The target is a bacterial transcriptional regulator of the ArsR family, and the binder is a 126-residue nanobody (VHH).

Target sequence: MMSHEGELYRQHVRLSLLRCLVKAADYSLNDSILCDMLRAVRFSVTRDQVRGELYWLAEQGLLRIETYDTITVAVLTERGQDVAIGTASHPGIKRPSAR

Starting binder: EVQLVESGGGLVQAGDSLRLSCTASGRTSDINYVAWFRQAPGKEREFVSVIQLLLEITDYADSVRGRFSISADSAKNTVYLQMNSLKPEDTAVYYCAVSSGFVYLGYVSEKTFDHWGQGTQVTVSS

Here is the predicted structure of the unmutated complex.
């Protein structure tokens, strides 16, 4: 069952993925690096969970996916950049500023 | 191992602004979150604001949302709390605290914070 806390956690994960990409060269990182970065800030996530969130974000038009063998590369779109920095909002993603 | 020093408190009038600073020293490389809490006389310590340092993701208590702003200067190991439109109910000792773990932003608990500063007094007169 998805609790309110679980929903907030997933919204936080999604924002954090976009923020990692904003900070990356060419706005691009693979799922393995993204998983490592989220774990470094103490999220309890698996690589499969990260990949699942990347596909969800791609479906929303916030990033695009490029697949190379078993590696999933995420590339931030312009709208994804706007959501990551708070100039646009998305209901499934925590806003970076408290409003 | 980690030392936190708050500064910037004082006595001000309702409607004024203050900026609090929290400077960290010692073993600072593991700090993940920095938060401000406050405690008014006779009350429990309550959450005010939090920032996740690496990604700069922030959150606020409803009572200060829109009036207070948290930010960080990593070069100075300092976190700021800009407090605007101050009200007498904001009167409290303000504490900074740090966590090396995960903080649930929807349910920030003081128990997740490892180290605390000594506090700085903010008094807002009407």
């Amino acid at each position: 069952m998805m609790s309110h806390e679980g929903e907030l956690y997933r919204q936080h994960v999604r924002l954090s993925l976009l923020r990692c990409l904003v900070k990356a060269a060419d706005y691009s990182l693979n799922d393995s690096i993204l998983c490592d970065m989220l774990r470094a800030v103490r999220f309890s996530v698996t690589r499969d969970q990260v990949r699942g969130e990347l596909y969800w974000l791609a479906e929303q038009g916030l990033l695009r996916i490029e697949t190379y063998d078993t590696i999933t590369v995420a590339v931030l779109t312009e709208r994804g950049q706007d959501v990551a920095i708070g100039t646009a909002s998305h209901p499934g993603i925590k806003r970076p500023s408290a409003r | 191992e980690v030392q936190l020093v708050e500064s910037g408190g004082g006595l001000v009038q309702a409607g004024d602004s203050l900026r609090l600073s929290c400077t960290a020293s010692g073993r600072t490389s593991d700090i993940n979150y920095v938060a401000w809490f406050r405690q008014a006389p006779g009350k429990e310590r309550e959450f005010v604001s939090v920032i996740q340092l690496l990604l700069e993701i922030t959150d606020y208590a409803d009572s200060v949302r829109g009036r207070f702003s948290i930010s960080a200067d990593s070069a100075k190991n300092t976190v700021y709390l800009q407090m605007n439109s101050l009200k007498p109910e904001d009167t409290a000792v303000y504490y900074c605290a740090v966590s090396s773990g995960f903080v649930y932003l929807g349910y920030v608990s003081e128990k997740t914070f490892d180290h605390w500063g000594q506090g700085t007094q903010v008094t807002v007169s009407s």

The site on the target spans helical residues from Leu8 to Lys23, plus Met37 and Val41, and loop residues Arg42, Phe43, Lys94 and Pro96 to Arg99. Numbering runs sequentially along each chain, without an antibody scheme. All structures and binding effects here are computed, not measured in a laboratory.

## Trial 1: L55R

The binder's Leu55, in CDR2, packs against target Ser16, Arg19 and Cys20, and its backbone hydrogen-bonds to Arg19. Does L55R make a stronger binder, a weaker one, or no difference?

Prediction: A weaker binder. The variant has no reliable pose, but a positive charge beside Arg19 is a plausible cause. The starting sequence remains the working design.

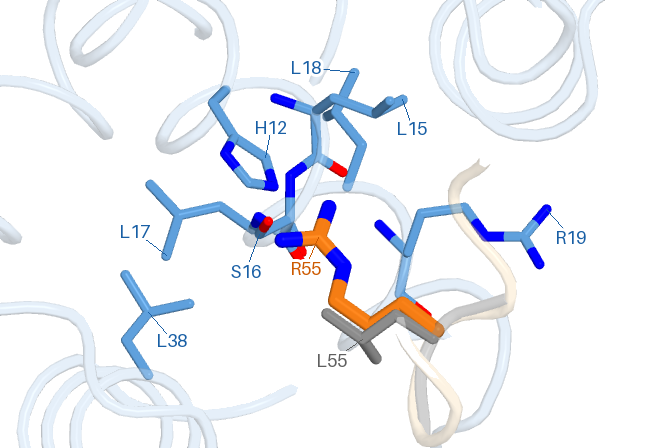
L55R laid onto the earlier pose near Ser16 and Arg19, with the old side chain gray, the new one orange and target residues blue. Here and below, any dashes link polar atoms that lie close in one sampled model; the discussion ignores those that don't recur across predictions.

## Trial 2: Y33K and L55I

Binder Tyr33, in CDR1, only grazes target His12 and Val41, while Leu55 lies against Ser16, Arg19 and Cys20. Does binding rise after Y33K with L55I?

Prediction: No, it falls sharply, and the pose is uncertain. Losing the aromatic ring or branching position 55 closer to the backbone could each be responsible. Neither substitution is kept.

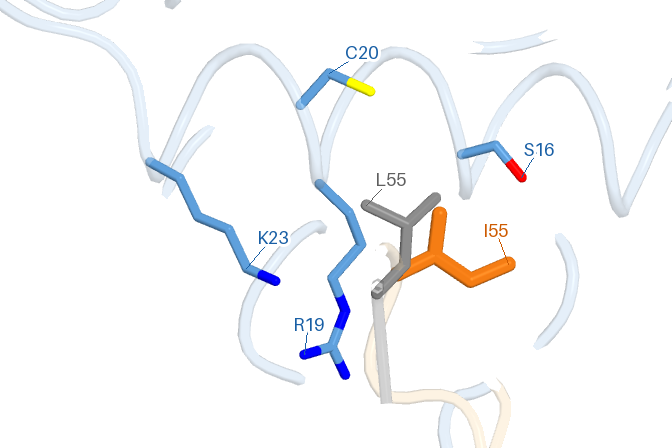
L55I beside target Ser16, Arg19, Cys20 and Lys23.

## Trial 3: Y104E

In CDR3, binder Tyr104 packs against target Tyr9. Is Y104E beneficial, detrimental or neutral?

Prediction: Beneficial. Glu104 only brushes target Met2 and Glu5, so contacts do not explain the gain; a small polar side chain may simply suit this edge of the site. Y104E enters the working design.

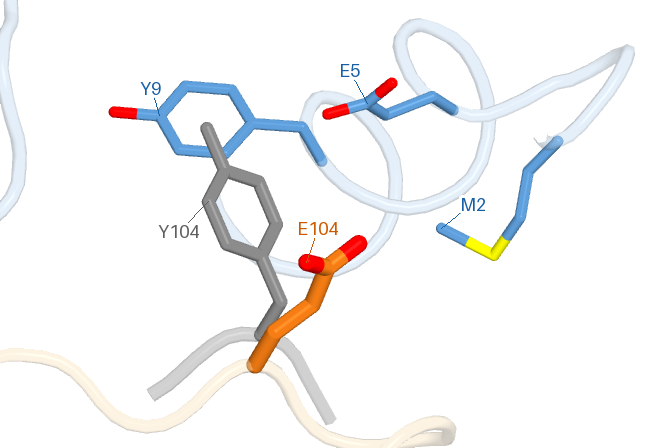
Y104E with target Met2, Glu5 and Tyr9.

## Trial 4: N32D

Binder Asn32, in CDR1, rests on target Val41 and hydrogen-bonds to its backbone. With N32D, does the binder hold on any differently?

Prediction: Yes, it loses much of its hold, with no dependable pose. Aspartate is about the same size but lacks the amide NH2, which probably donates the bond to a backbone carbonyl. Asn32 stays.

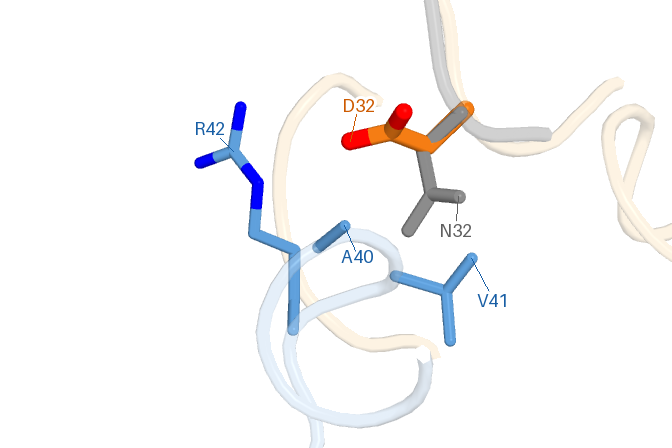
N32D next to target Ala40, Val41 and Arg42.

## Trial 5: N32D and L55E

Binder Asn32 bonds to target Val41, and Leu55 covers Ser16, Arg19 and Cys20. Is N32D with L55E expected to increase affinity?

Prediction: No, a large decrease is expected, and the binder cannot be placed with confidence. Glutamate might in principle pair with Arg19, but no rescue appears. Since N32D alone does similar damage, little can be said about L55E. Both are dropped.

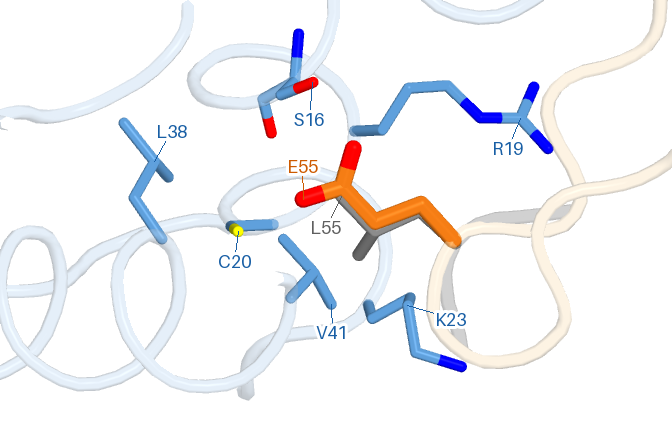
L55E laid onto the earlier pose among target Ser16, Arg19, Cys20 and Lys23.

## Trial 6: I57D and S100Y

Binder Ile57, in CDR2, packs against target Leu15, Ser16 and Arg19. Ser100, in CDR3, bonds to target Arg42 through its own backbone. Is I57D with S100Y bad news for binding?

Prediction: Yes, binding suffers badly, and no clear pose emerges. A charge against Leu15 is a likely cost, though tyrosine's bulk could also matter. The working design is unchanged.

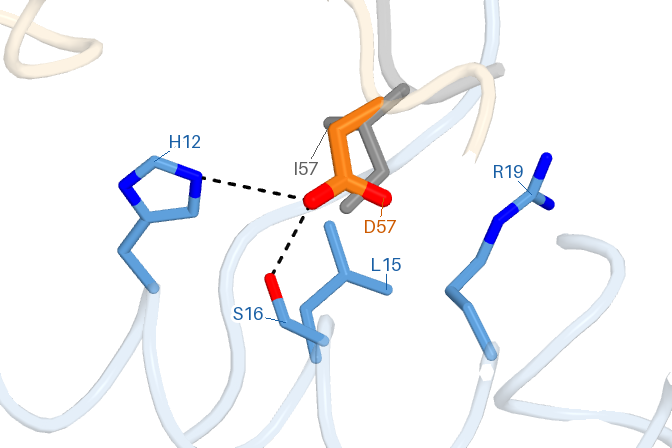
I57D facing target His12, Leu15, Ser16 and Arg19.

## Trial 7: I57L and L105Q

Binder Ile57 sits on the target's Leu15, Ser16 and Arg19, and Leu105, in CDR3, on His12 and Lys94. Does I57L with L105Q give a stronger, weaker or unchanged binder?

Prediction: A much weaker binder, without a trustworthy pose. One substitution reshapes a nonpolar contact and the other makes one polar; their effects cannot be separated. Neither is retained.

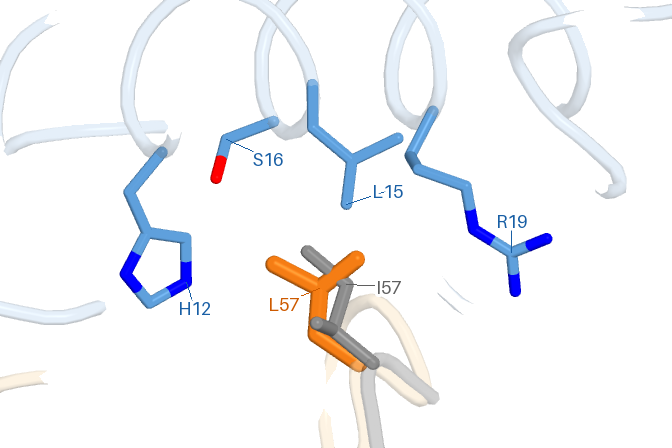
I57L with target His12, Leu15, Ser16 and Arg19.

## Trial 8: D59E

Binder Asp59, in CDR2, forms a salt bridge with target Lys94. Does binding rise after D59E?

Prediction: Yes, it rises. Glu59 makes the same salt bridge, and its extra methylene may let the charges meet with less strain. D59E joins Y104E in the working design.

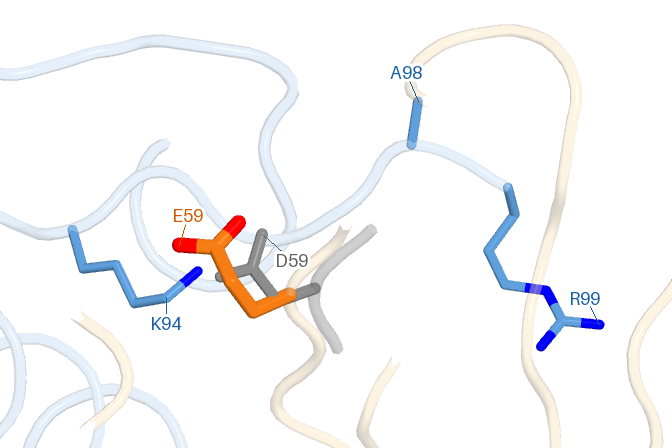
D59E near target Lys94, Ala98 and Arg99.

## Trial 9: E104Y

Binder Glu104 now makes only glancing contact with target His4, Leu8 and Tyr9. Which label fits E104Y, a return to the starting residue: beneficial, detrimental or neutral?

Prediction: Detrimental. Tyr104 packs against target Glu5 and Tyr9 and hydrogen-bonds to the Glu5 backbone, yet the design does worse. This agrees with trial 3 and shows that more contact need not mean a better design. Glu104 stays.

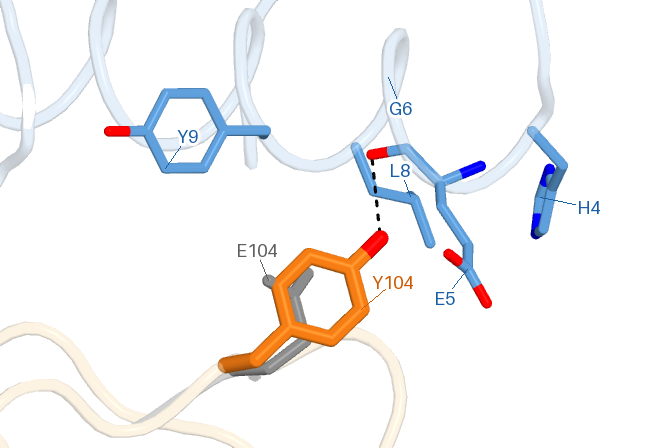
E104Y alongside target His4, Glu5, Leu8 and Tyr9.

## Trial 10: T58Y

The backbone of binder Thr58, in CDR2, hydrogen-bonds to target Lys94. If T58Y is swapped in, does the binder's hold change?

Prediction: Yes, it loosens. Tyr58 keeps that bond and adds packing and a backbone hydrogen bond with target Ser97, so the contacts leave the loss unexplained. Threonine's branched side chain may better support the local backbone shape, and it is kept.

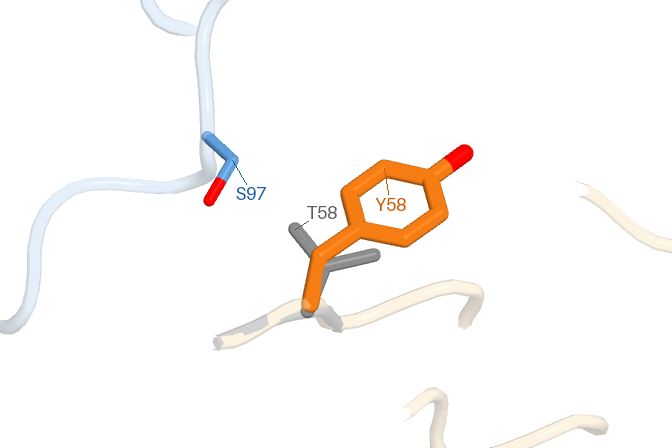
T58Y next to target Ser97.

## Trial 11: L54F and S100L

Binder Leu54, in CDR2, packs against target Val41, and Ser100 has its backbone bond to Arg42. Is L54F with S100L expected to increase affinity?

Prediction: Yes, an increase is expected. Phe54 reaches target Lys23 and Met37 as well as Val41, and its backbone hydrogen-bonds to Lys23. Leu100 preserves the Arg42 bond. The ring plausibly covers more nonpolar surface, but neither substitution is tested alone, so the credit belongs to the pair. Both enter the working design.

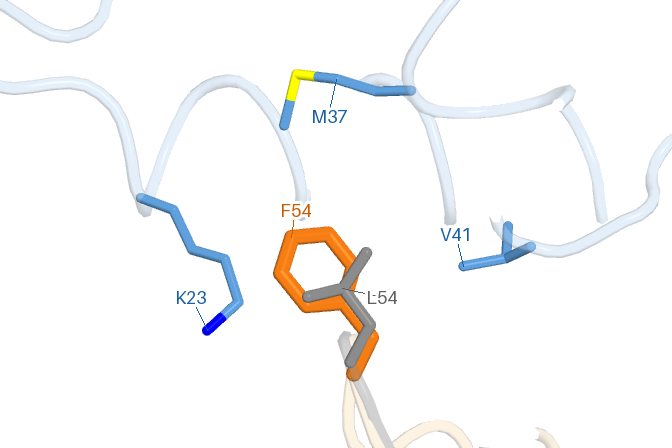
L54F with target Lys23, Met37 and Val41.

## Trial 12: N32D

In the updated working design, binder Asn32 still packs against target Val41 and bonds to its backbone. Is N32D bad news in this setting?

Prediction: Yes, binding drops steeply and the pose is again unreliable. The gains elsewhere apparently cannot replace the amide's hydrogen bond, so Asn32 remains.

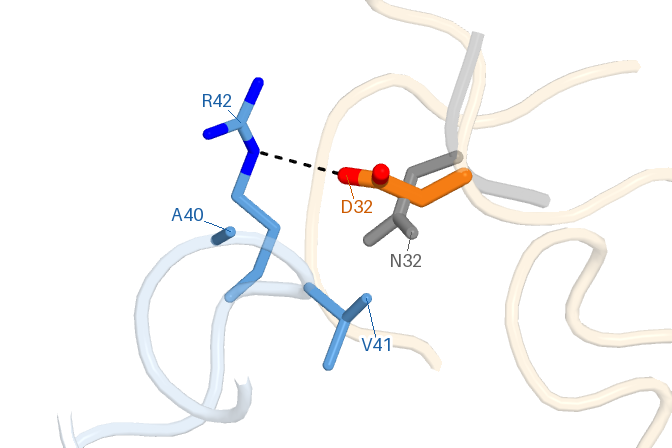
N32D beside target Ala40, Val41 and Arg42.

## Trial 13: I57Y

Binder Ile57 now contacts target Leu15, Ser16 and Lys94. Does I57Y leave the binder stronger, weaker or the same?

Prediction: Far weaker, with no settled pose. The large ring may not fit between the target's helix and its Lys94 loop. The earlier losses involving aspartate and leucine are consistent with a need for isoleucine's shape, though each came with a second substitution. Ile57 stays.

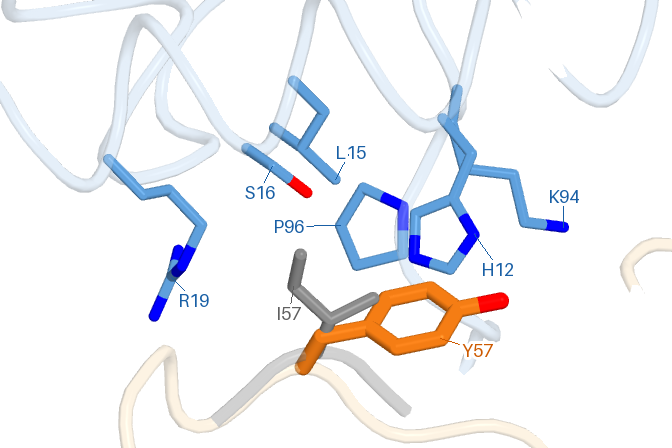
I57Y among target Leu15, Ser16, Arg19 and Lys94.

## Trial 14: L105K

Binder Leu105 packs against target His12 and Lys94. Does binding rise after L105K?

Prediction: No, it falls a long way, and the binder's placement is in doubt. Lysine would bring a positive charge close to Lys94 and give up compact nonpolar packing. That packing may also be what glutamine lacks in trial 7. Leu105 is retained.

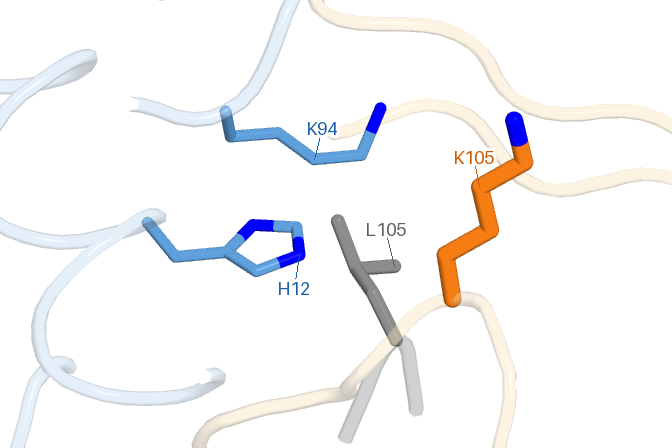
L105K with target His12 and Lys94.

## Trial 15: F102W

Binder Phe102, in CDR3, nestles among target Tyr9, His12, Arg42 and Phe43. Would F102W be beneficial, detrimental or neutral?

Prediction: Strongly detrimental. Trp102 keeps Tyr9, Arg42 and Phe43 but trades His12 for Met2, while binder Ile57 picks up target Arg19. The larger ring probably cannot seat itself as phenylalanine does, and it is not kept.

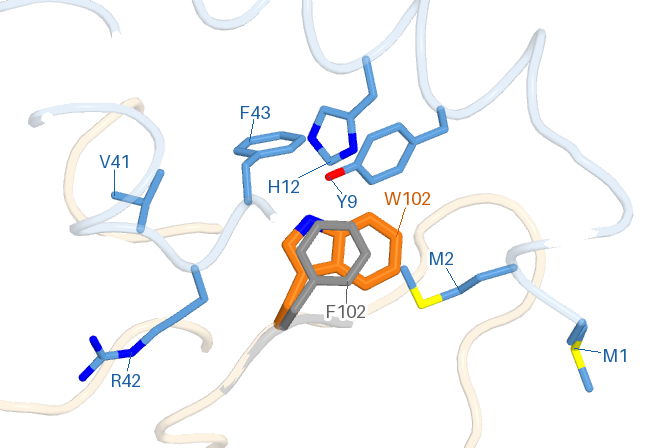
F102W surrounded by target Met2, Tyr9, His12, Arg42 and Phe43.

## Trial 16: Y33I

Binder Tyr33 has just a faint contact with target His12. With Y33I, does the binder hold on any differently?

Prediction: Yes, far less well. Ile33 has no lasting target contact, although binder Asn32 gains packing with Arg42 and Ile57 with Arg19. So small a lost contact hardly explains the drop; Tyr33 may instead brace the binder's own loops. It stays.

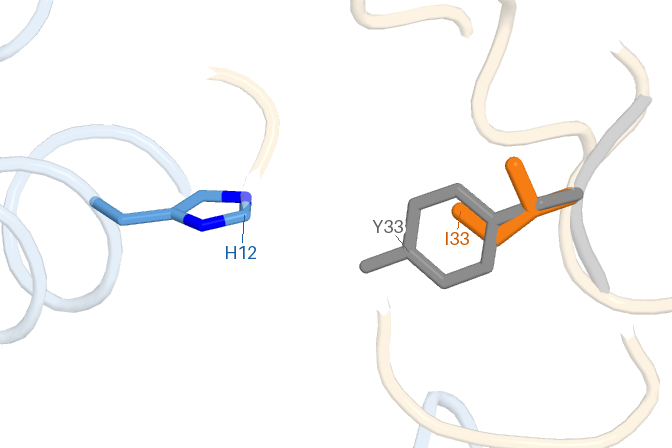
Y33I near target His12.

## Trial 17: F102D

The ring of binder Phe102 meets target Tyr9, His12, Arg42 and Phe43. Is F102D expected to increase affinity?

Prediction: No, a large decrease is expected, with no credible pose. Aspartate could pair with Arg42, but would leave this largely aromatic pocket unfilled. Taken with F102W, this suggests a close fit to phenylalanine, which remains.

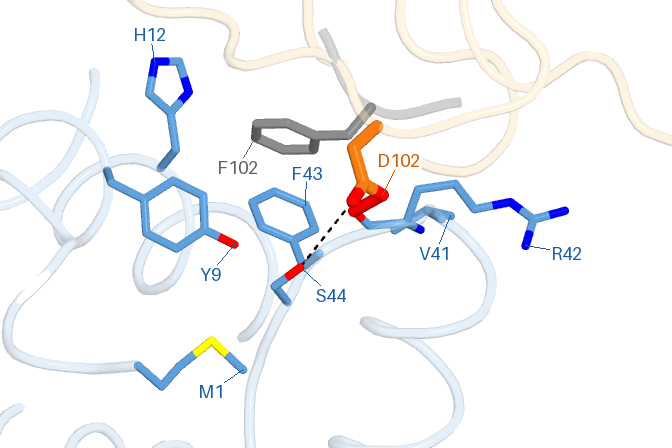
F102D with target Tyr9, His12, Arg42 and Phe43.

## Trial 18: Y33K and L55Y

Binder Tyr33 grazes target His12. Leu55 packs against Ser16, Arg19, Cys20 and now Lys23, keeping its backbone bond to Arg19. Is Y33K with L55Y bad news for binding?

Prediction: Yes, binding suffers greatly, and the pose is unresolved. Trial 16 suggests that losing Tyr33 could be enough, although tyrosine at 55 may also crowd the helix. Neither is adopted.

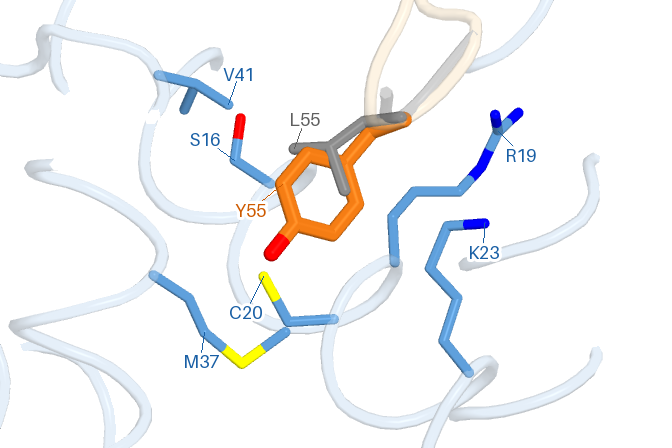
L55Y laid onto the earlier pose by target Ser16, Arg19, Cys20 and Lys23.

## What the target wants

The best design comes from trial 11 and carries L54F, D59E, S100L and Y104E. It is predicted to bind far better than the start, and its modelled interface is a confident one.

Final binder: EVQLVESGGGLVQAGDSLRLSCTASGRTSDINYVAWFRQAPGKEREFVSVIQLFLEITEYADSVRGRFSISADSAKNTVYLQMNSLKPEDTAVYYCAVSLGFVELGYVSEKTFDHWGQGTQVTVSS

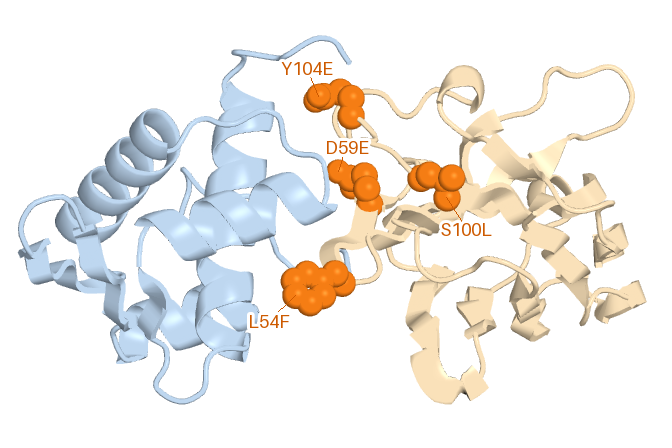
The final complex, with the target pale blue, the binder pale orange and the side chains that differ from the start as orange spheres.

The predictions favor closely fitted nonpolar side chains at the center of the interface. The binder's Phe102 fills the pocket of target Tyr9, His12, Arg42 and Phe43. Leu55 and Ile57 cover the helix from Leu15 to Lys23, and Leu105 lies against His12 and Lys94. Phenylalanine at 54, spanning Lys23, Met37 and Val41, is favored in combination with leucine at 100.

The favored polar anchors are Asn32, bonded to the target's Val41 backbone, and Glu59, paired with Lys94. The binder's backbone adds bonds to Arg19, Lys23, Arg42 and Lys94. Despite little direct contact, tyrosine is preferred at 33 and glutamate at 104.

The predictions argue against positive charge at binder positions 55 and 105, aspartate at 32 and 102, and larger aromatic side chains at 57, 58 and 102. Added contacts alone are a poor guide on this target, where fit appears to matter more.